The surface this binder covers is a stretch of strands edged by loops and a short helix, where nonpolar side chains lie beside acidic ones and exposed backbone. It belongs to a YhcH/YjgK/YiaL family protein from Collinsella tanakaei.

Here is the target: MIYGALEDLPRYRGFCRSLDVLIDWLAENDPASLDVGSHAILGDKVFANVMAPTTRPEEGAHYETHRRYHDLQIDVEGRESFKVSQGETTLVEPFNEADDFELVDAVNGIAGDLDKGRFAIFVANEPHMPTLEFPGDGAAPVKKICFKLIADEFFDE

And here is our starting design, a helical minibinder of 91 residues: SRREEYEEIARRKLRRLNSEGYGIPLDEIEEALVAIIADVLEELDPDSDVDEVVEVVRERLLEALGEEDEELEQAAAFIVEEVLEELRAAR

Modelled complex:
């Protein structure tokens, strides 16, 4: 996981080719202006999923993992909590290649927050649980973007 | 069957989308939404324009629920786009 201020994202240039593409795109584009839906940045290698959900309680939620893409998540309106785990996992739903998605339960997680001006990168294979209620807010609307960044090992496929 | 394939793909997309943050009450909605999407895909051919499929699904949701639900409609549109993309990729 990488977590920080969105204005500092260019410090991470060189992490992967997809992130460099996104950093360049963000220099010329305001992500807050994107409508809900999917938006290509570089074909299927770098794209944005813009969503406007309501935050949820942690109870009953599971961690997700991806194998081909890193997630870079930002909130453009509202705020949320997230959890990340590096502990042992228990399978809830098996990996599906078409979705690049696996659902797991996990232990020994850490918690963090997203609001305007911050980002989190959940790297490929890292269990994460986003869109949780921020402490004291209860269920609340957010507008958020998950940028999908293809990992370097799959970039030239 | 063709219908069973549509239902399986749609259900999987719905569950993933719910895990990613759309607060869809799966206990109440999953069966109806999956059935509506499968019905429309049987009626309109998978090669139909995405916007046409989305619009028909939206109309069916309104009929089934008796009220508009913007969050559910956004989720349904995402699901339809991804179902069509997966079906076309498998050809």
């Amino acid at each position: 996981m990488i977590y920080g201020a969105l204005e500092d994202l260019p410090r991470y240039r060189g992490f992967c080719r997809s992130l460099d593409v996104l950093i360049d795109w963000l220099a010329e584009n305001d992500p807050a202006s994107l409508d809900v839906g999917s938006h290509a940045i570089l074909g299927d290698k770098v794209f944005a999923n813009v969503m406007a959900p309501t935050t949820r309680p942690e109870e009953g939620a599971h961690y997700e993992t991806h194998r081909r893409y890193h997630d870079l998540q930002i909130d453009v309106e509202g705020r949320e909590s997230f959890k990340v785990s590096q502990g042992e996992t228990t399978l809830v739903e098996p990996f599906n290649e078409a979705d690049d998605f696996e659902l797991v339960d996990a232990v020994n997680g850490i918690a963090g927050d997203l609001d305007k001006g911050r980002f989190a990168i959940f790297v490929a294979n890292e269990p994460h649980m986003p869109t949780l209620e921020f402490p004291g807010d209860g269920a609340a609307p957010v507008k958020k973007i998950c940028f999908k960044l293809i990992a370097d090992e799959f970039f030239d496929e | 069957s063709r219908r069973e394939e549509y239902e399986e793909i749609a259900r999987r997309k719905l569950r993933r989308l719910n895990s990613e943050g759309y607060g869809i009450p799966l206990d109440e909605i999953e069966e109806a939404l999956v059935a509506i999407i499968a019905d429309v895909l049987e009626e309109l051919d998978p090669d139909s324009d995405v916007d046409e499929v989305v619009e028909v699904v939206r109309e069916r949701l309104l009929e089934a629920l008796g009220e508009e639900d913007e969050e559910l409609e956004q989720a349904a549109a995402f699901i339809v786009e991804e179902v069509l993309e997966e079906l076309r990729a498998a050809r």

Every structure and binding outcome we discuss is a computational estimate, and none has been measured.

The binder presents helix 1, the loop after it, and helix 4. Helix 1 faces the target's D99 and F101, while helix 4 lies along its V36 and M51. Each trial makes replacements in the incumbent, the best design so far. The replaced residues are always the binder's, and the partners they touch are the target's.

We begin with S19N, I24L and D27E. S19, in helix 1, makes a backbone hydrogen bond with the target's R56 and rests against F101 and L103; the other two have no lasting contact. Predicted binding is stronger, and all three replacements are carried forward. N19 keeps the serine's contacts and adds hydrogen bonds to E64 and the backbone of H62. Its longer amide probably explains the gain, though it is not tested alone.

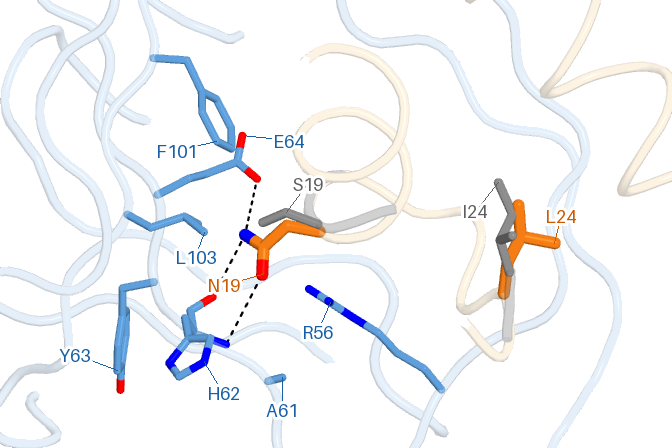
S19N and I24L, with old side chains in gray, new ones in orange, and target residues including R56, H62 and E64 in blue. Each close-up shows one of several predicted models, with close polar atoms joined by dashes; only those that persist from model to model count as bonds in the text.

Next come N19Y and E20H. N19 has the bonds we just saw, while E20 touches the target's F101, makes a backbone hydrogen bond with T131 and sits near the like-charged E64. The variant comes out behind in the prediction. H20 does hydrogen-bond to E64, but Y19 loses the bonds to H62 and E64, and the binder's R12 loses its bond to N96. Relieving the charge clash apparently cannot cover those losses.

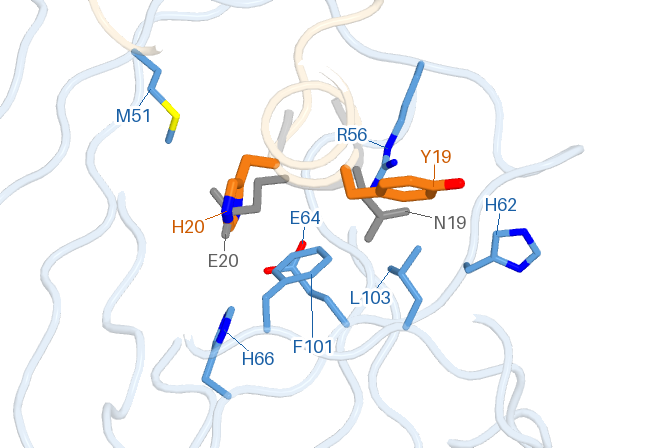
N19Y and E20H beside the target's H62, E64 and F101.

Now take R12T and E71R. R12, in helix 1, hydrogen-bonds to the target's N96 and forms a salt bridge with D99. E71, in helix 4, hydrogen-bonds to the backbone and side chain of T54. Predicted binding is far weaker, with no reliable placement of the binder. Threonine cannot make that salt bridge and arginine is a poor hydrogen-bond acceptor, so either could be responsible.

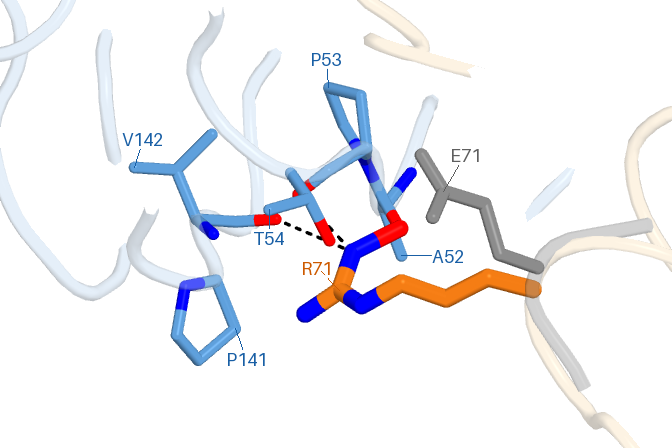
E71R beside the target's A52, P53 and T54.

R16F and F78Y also involve both helices. R16 lies against the target's D99 and F101, and F78 covers G37, N49, V50 and M51. The prediction puts this pair far behind and yields no trustworthy complex. Perhaps the acidic patch misses the positive charge, or the strands have no room for a hydroxyl.

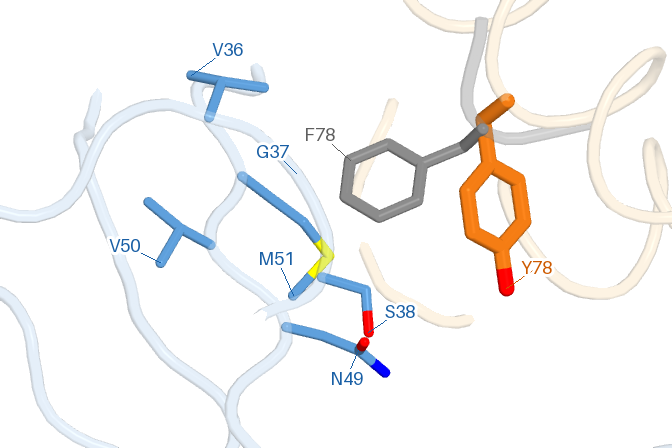
F78Y with the target's G37, N49, V50 and M51.

With N18S and Q74E, we alter a helix 1 residue that only grazes the target's R56 and a helix 4 residue that rests on V36. Predicted binding weakens. S18 still grazes R56, while E74 only brushes V36 and A52, suggesting that a charge sits poorly against these nonpolar residues.

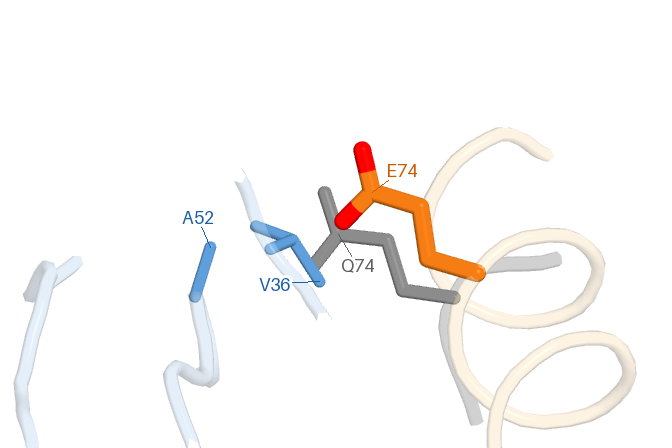
Q74E next to the target's V36 and A52.

R12Q and N19I change the arginine that holds the target's N96 and D99 and the asparagine bonded to H62 and E64. This design falls far behind in the prediction, and its position on the target is uncertain. Glutamine lacks the charge and isoleucine's side chain cannot hydrogen-bond, so two polar anchors are probably lost together.

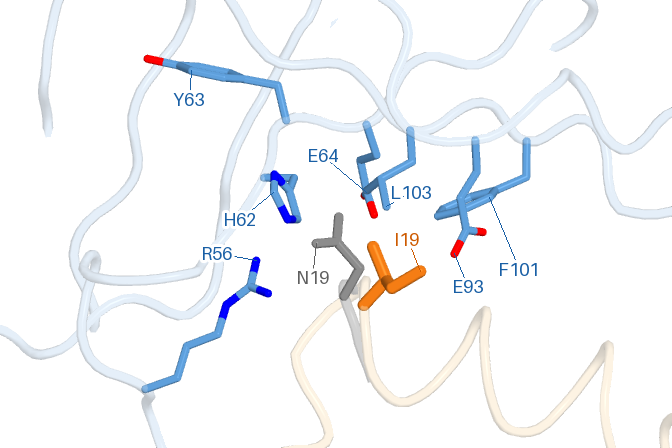
N19I among the target's R56, H62, E64 and L103.

Consider E20N with Q74K. E20 lies by the target's E64, F101 and T131, and Q74 leans on V36. The result is much weaker predicted binding, without a dependable structure to inspect. A charge at 74 may again be unwelcome, but we cannot separate that from the change at 20.

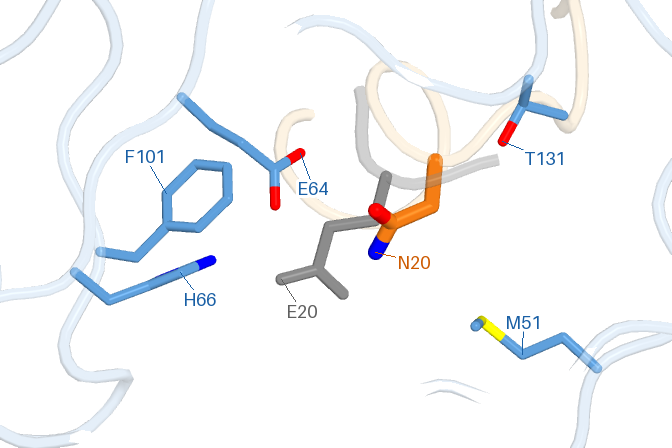
E20N near the target's E64, F101 and T131.

E81Q and E86A remove acids from helix 4. E81 just reaches the target's S38, and E86 touches A98 close to the negative D99. In the prediction the variant trails badly, with no convincing binding arrangement. The old contacts do not explain so large a drop.

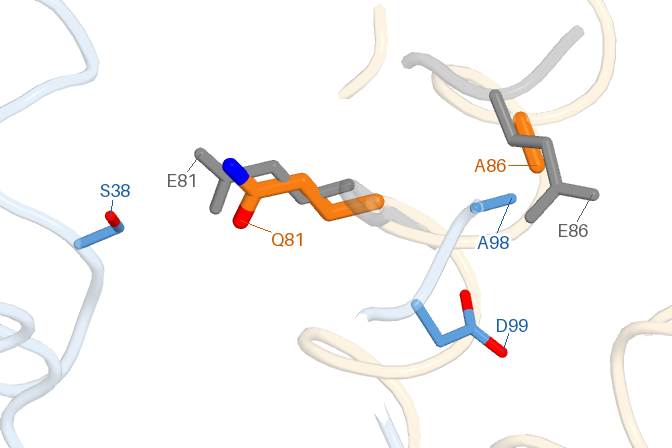
E86A and E81Q with the target's S38, A98 and D99.

The same two positions, facing the target's S38 and A98, now receive E81I and E86Y. Predicted binding is weaker. Neither new side chain keeps a stable contact, and the binder's K13 no longer presses against D99. Hydrophobic bulk seems to find no partner here.

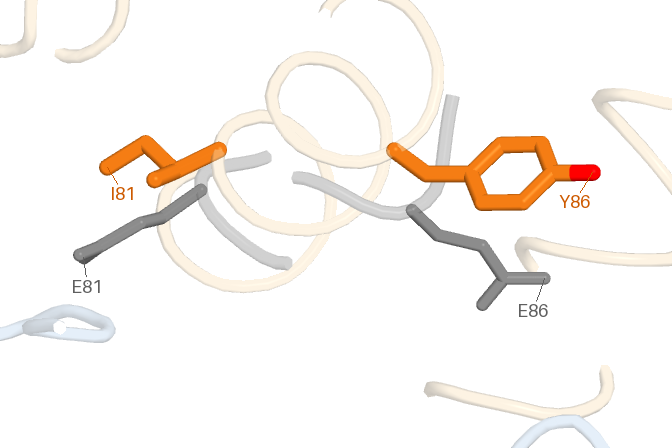
E86Y and E81I, with the old binder laid onto the new pose and no target residue close enough to draw.

E71D and A77G also fall in helix 4, where E71 hydrogen-bonds to the target's T54 and A77 has no regular partner. The pair comes out ahead in the prediction and becomes the incumbent. D71 keeps the bonds to T54 and settles against P53. The binder's N18 gains a backbone hydrogen bond with R56 and its Q74 reaches A52, although E86 slips off A98. The shorter acid may let the helix sit closer, but the glycine could contribute too.

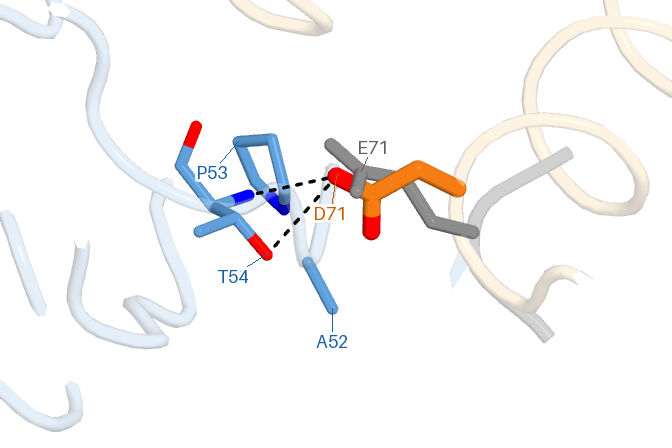
E71D alongside the target's A52, P53 and T54.

We turn to R15S and E86G. R15, in helix 1, forms a salt bridge with the target's E93, while E86 is near D99. Predicted binding drops sharply, leaving no credible pose. Losing the salt bridge is a plausible cause, as is glycine loosening the helix.

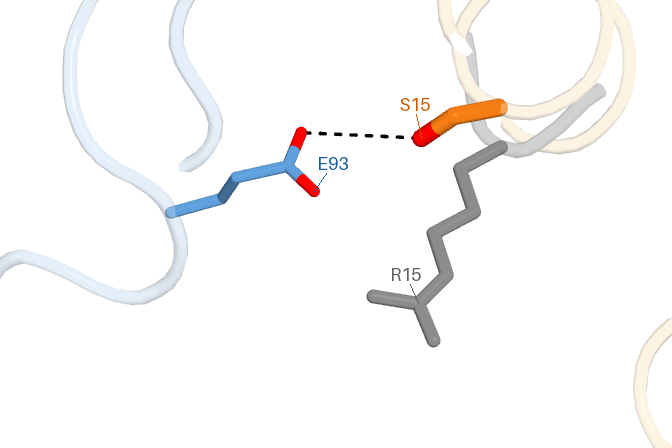
R15S and the target's E93.

L33V lies in helix 2 and R91Q at the end of the chain, and neither old residue has a steady partner on the target. Predicted binding is stronger, so both are kept. The new residues make no lasting contact either, which leaves the gain unexplained.

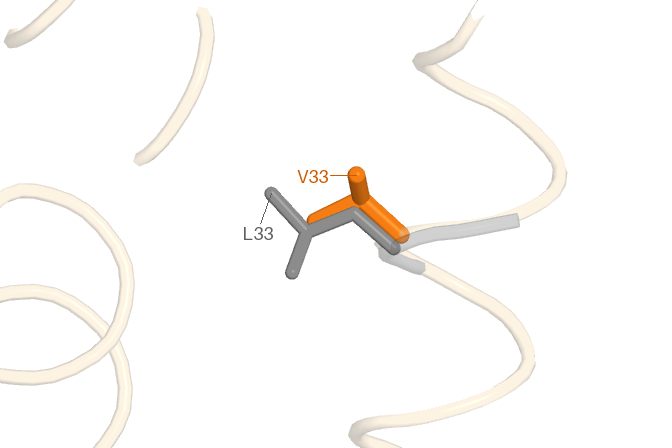
L33V, with no target residue close enough to draw.

Then we have K13V, E20F and Q74W. K13, in helix 1, forms a salt bridge with the target's D99, and E20 bonds through the backbone with T131. Q74 touches V36 and A52 and now hydrogen-bonds to the A52 backbone. The variant lands far behind in the prediction, with its placement unresolved. Valine gives up the charge, and the aromatic rings may be too bulky.

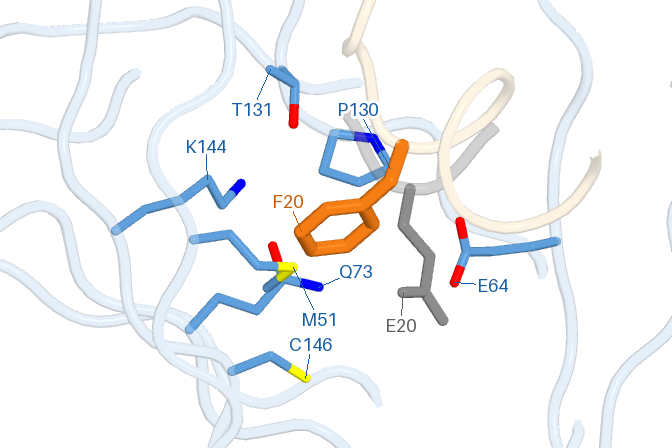
E20F among the target's M51, E64, T131 and C146.

K13E, R16E and Q74G alter both basic residues beside the target's D99, along with the glutamine on V36 and A52. Predicted binding is far weaker, and no pose can be trusted. The new acids would be expected to repel D99, while glycine removes the side chain that bonded to A52.

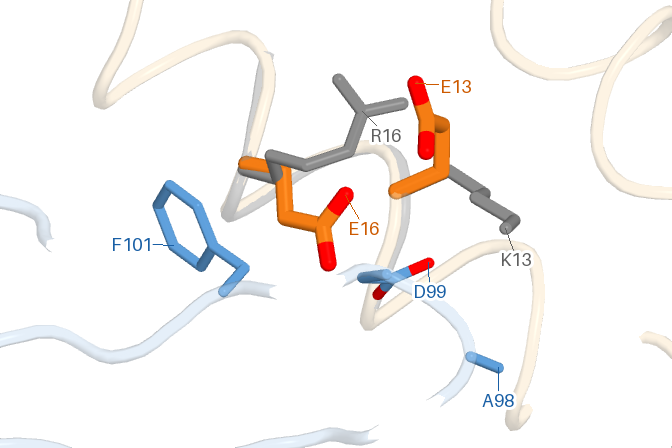
R16E and K13E near the target's A98, D99 and F101, with the variant laid onto the earlier design's pose.

Now come R12L, L17V and G21L. R12 holds the target's N96 and D99, and L17, in helix 1, skims M51. G21, in the following loop, lies lightly against M51, P53, T54, R56 and T131. The prediction leaves this design well behind, without a reliable complex. The salt bridge from 12 is again impossible, and leucine may not fit the space around the glycine.

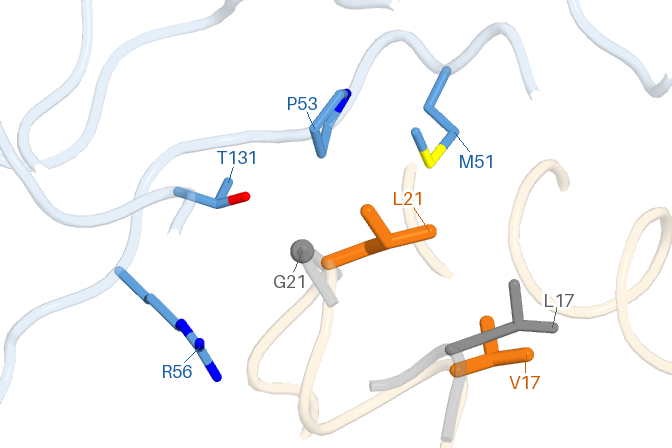
G21L and L17V with the target's M51, P53, R56 and T131.

L17V appears again, this time with V83A in helix 4. L17 only skims the target's M51, and V83 has no consistent contact. This pair comes out ahead in the prediction and is carried forward. Neither new residue steadily touches the target, so contacts offer no explanation. The result does suggest that the previous trial's drop came from R12L, G21L or both.

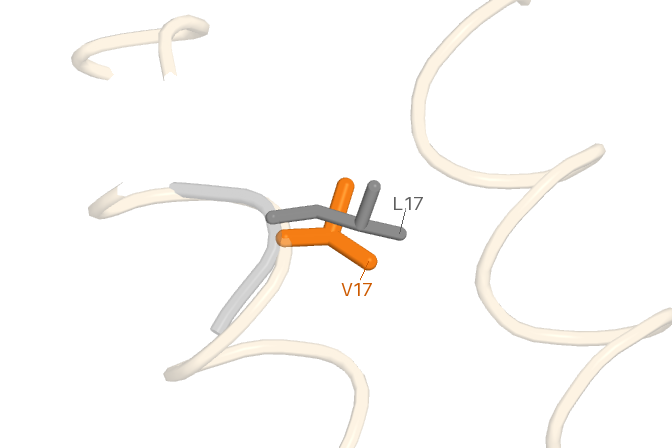
L17V, with no target residue near enough to be shown.

R16E, D71P and E86K change the arginine on the target's D99 and F101, the aspartate on P53 and T54, and the glutamate by A98 and D99. Predicted binding is much weaker, and the binder has no well-defined position. Lysine might suit D99, but an acid at 16 probably opposes it, and proline lacks the carboxylate that held T54.

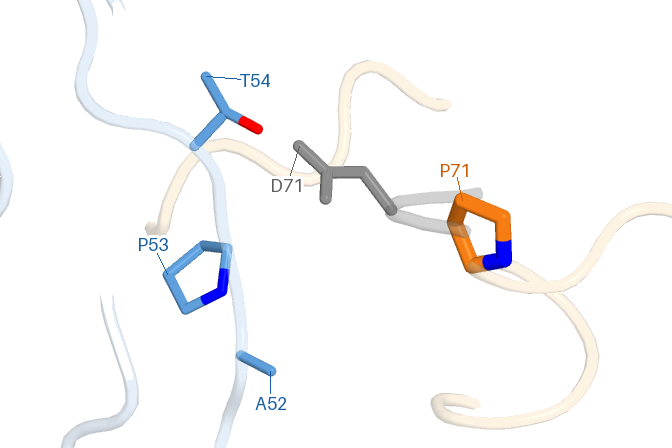
D71P beside the target's A52, P53 and T54.

In R15K, N19M and D71E, the old residues pair with the target's E93, with H62 and E64, and with P53 and T54, respectively. The variant comes out behind in the prediction. K15 does not keep the salt bridge, M19 loses the bonds to H62 and E64, and E71 holds T54 but leaves P53. The binder's N18 and E20 also lose their backbone bonds, and a new salt bridge from R16 to D99 evidently does not compensate. Reach and shape seem to matter even when charge is preserved.

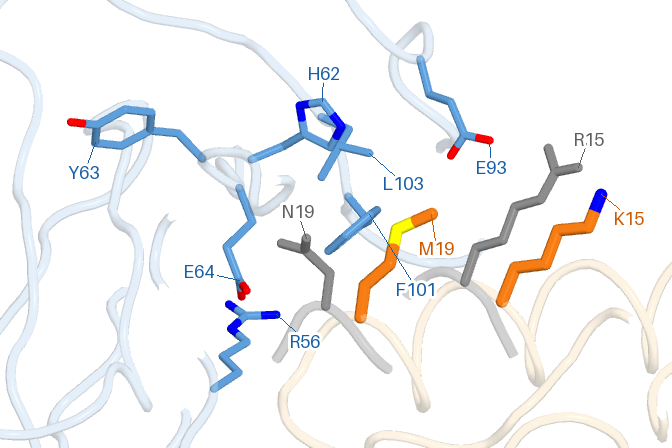
N19M and R15K with the target's H62, E64, E93 and L103.

The best design overall therefore carries L17V, S19N, I24L, D27E, L33V, E71D, A77G, V83A and R91Q. Its predicted binding is far stronger than the starting design's, and its interface is modelled with confidence.

Its sequence is: SRREEYEEIARRKLRRVNNEGYGLPLEEIEEAVVAIIADVLEELDPDSDVDEVVEVVRERLLEALGEEDEDLEQAAGFIVEEALEELRAAQ

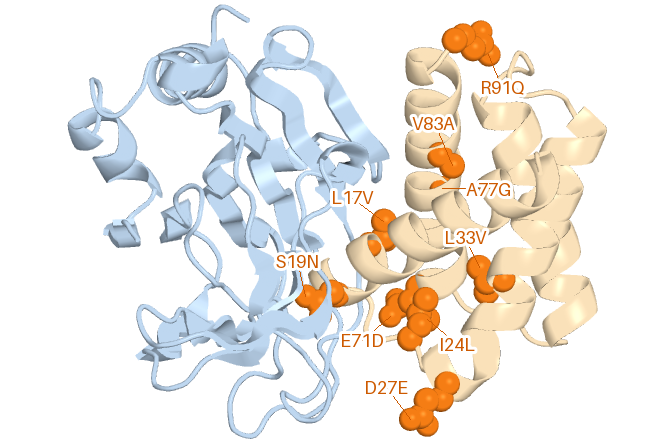
The whole final complex, with the target pale blue, the binder pale orange, and side chains that differ from the start as orange spheres.

So what does this target want? Because replacements came in groups, our answers are inferences. Along the binder's helix 1, the predictions favor positive side chains at 12, 13, 15 and 16, facing the target's D99 and E93, with arginine's reach apparently useful at 15. They favor asparagine at 19, whose amide bonds to the target's H62 and E64. The binder's loop retains a small G21 and the Y22 that covers the target's M51 and P53.

Along helix 4, the predictions favor a short acid at 71 for the target's P53 and T54, neutral glutamine at 74 for V36 and A52, and phenylalanine at 78 over the strands around M51.

They argue against removing or reversing the positive charges of helix 1, placing bulky or hydrophobic residues at 19 and 21, and putting a charge at 74. Be wary, too, of removing every apparent charge clash: the binder's E20 and E86 both lie near target acids in the starting design, yet every variant that replaced either came out behind in the prediction.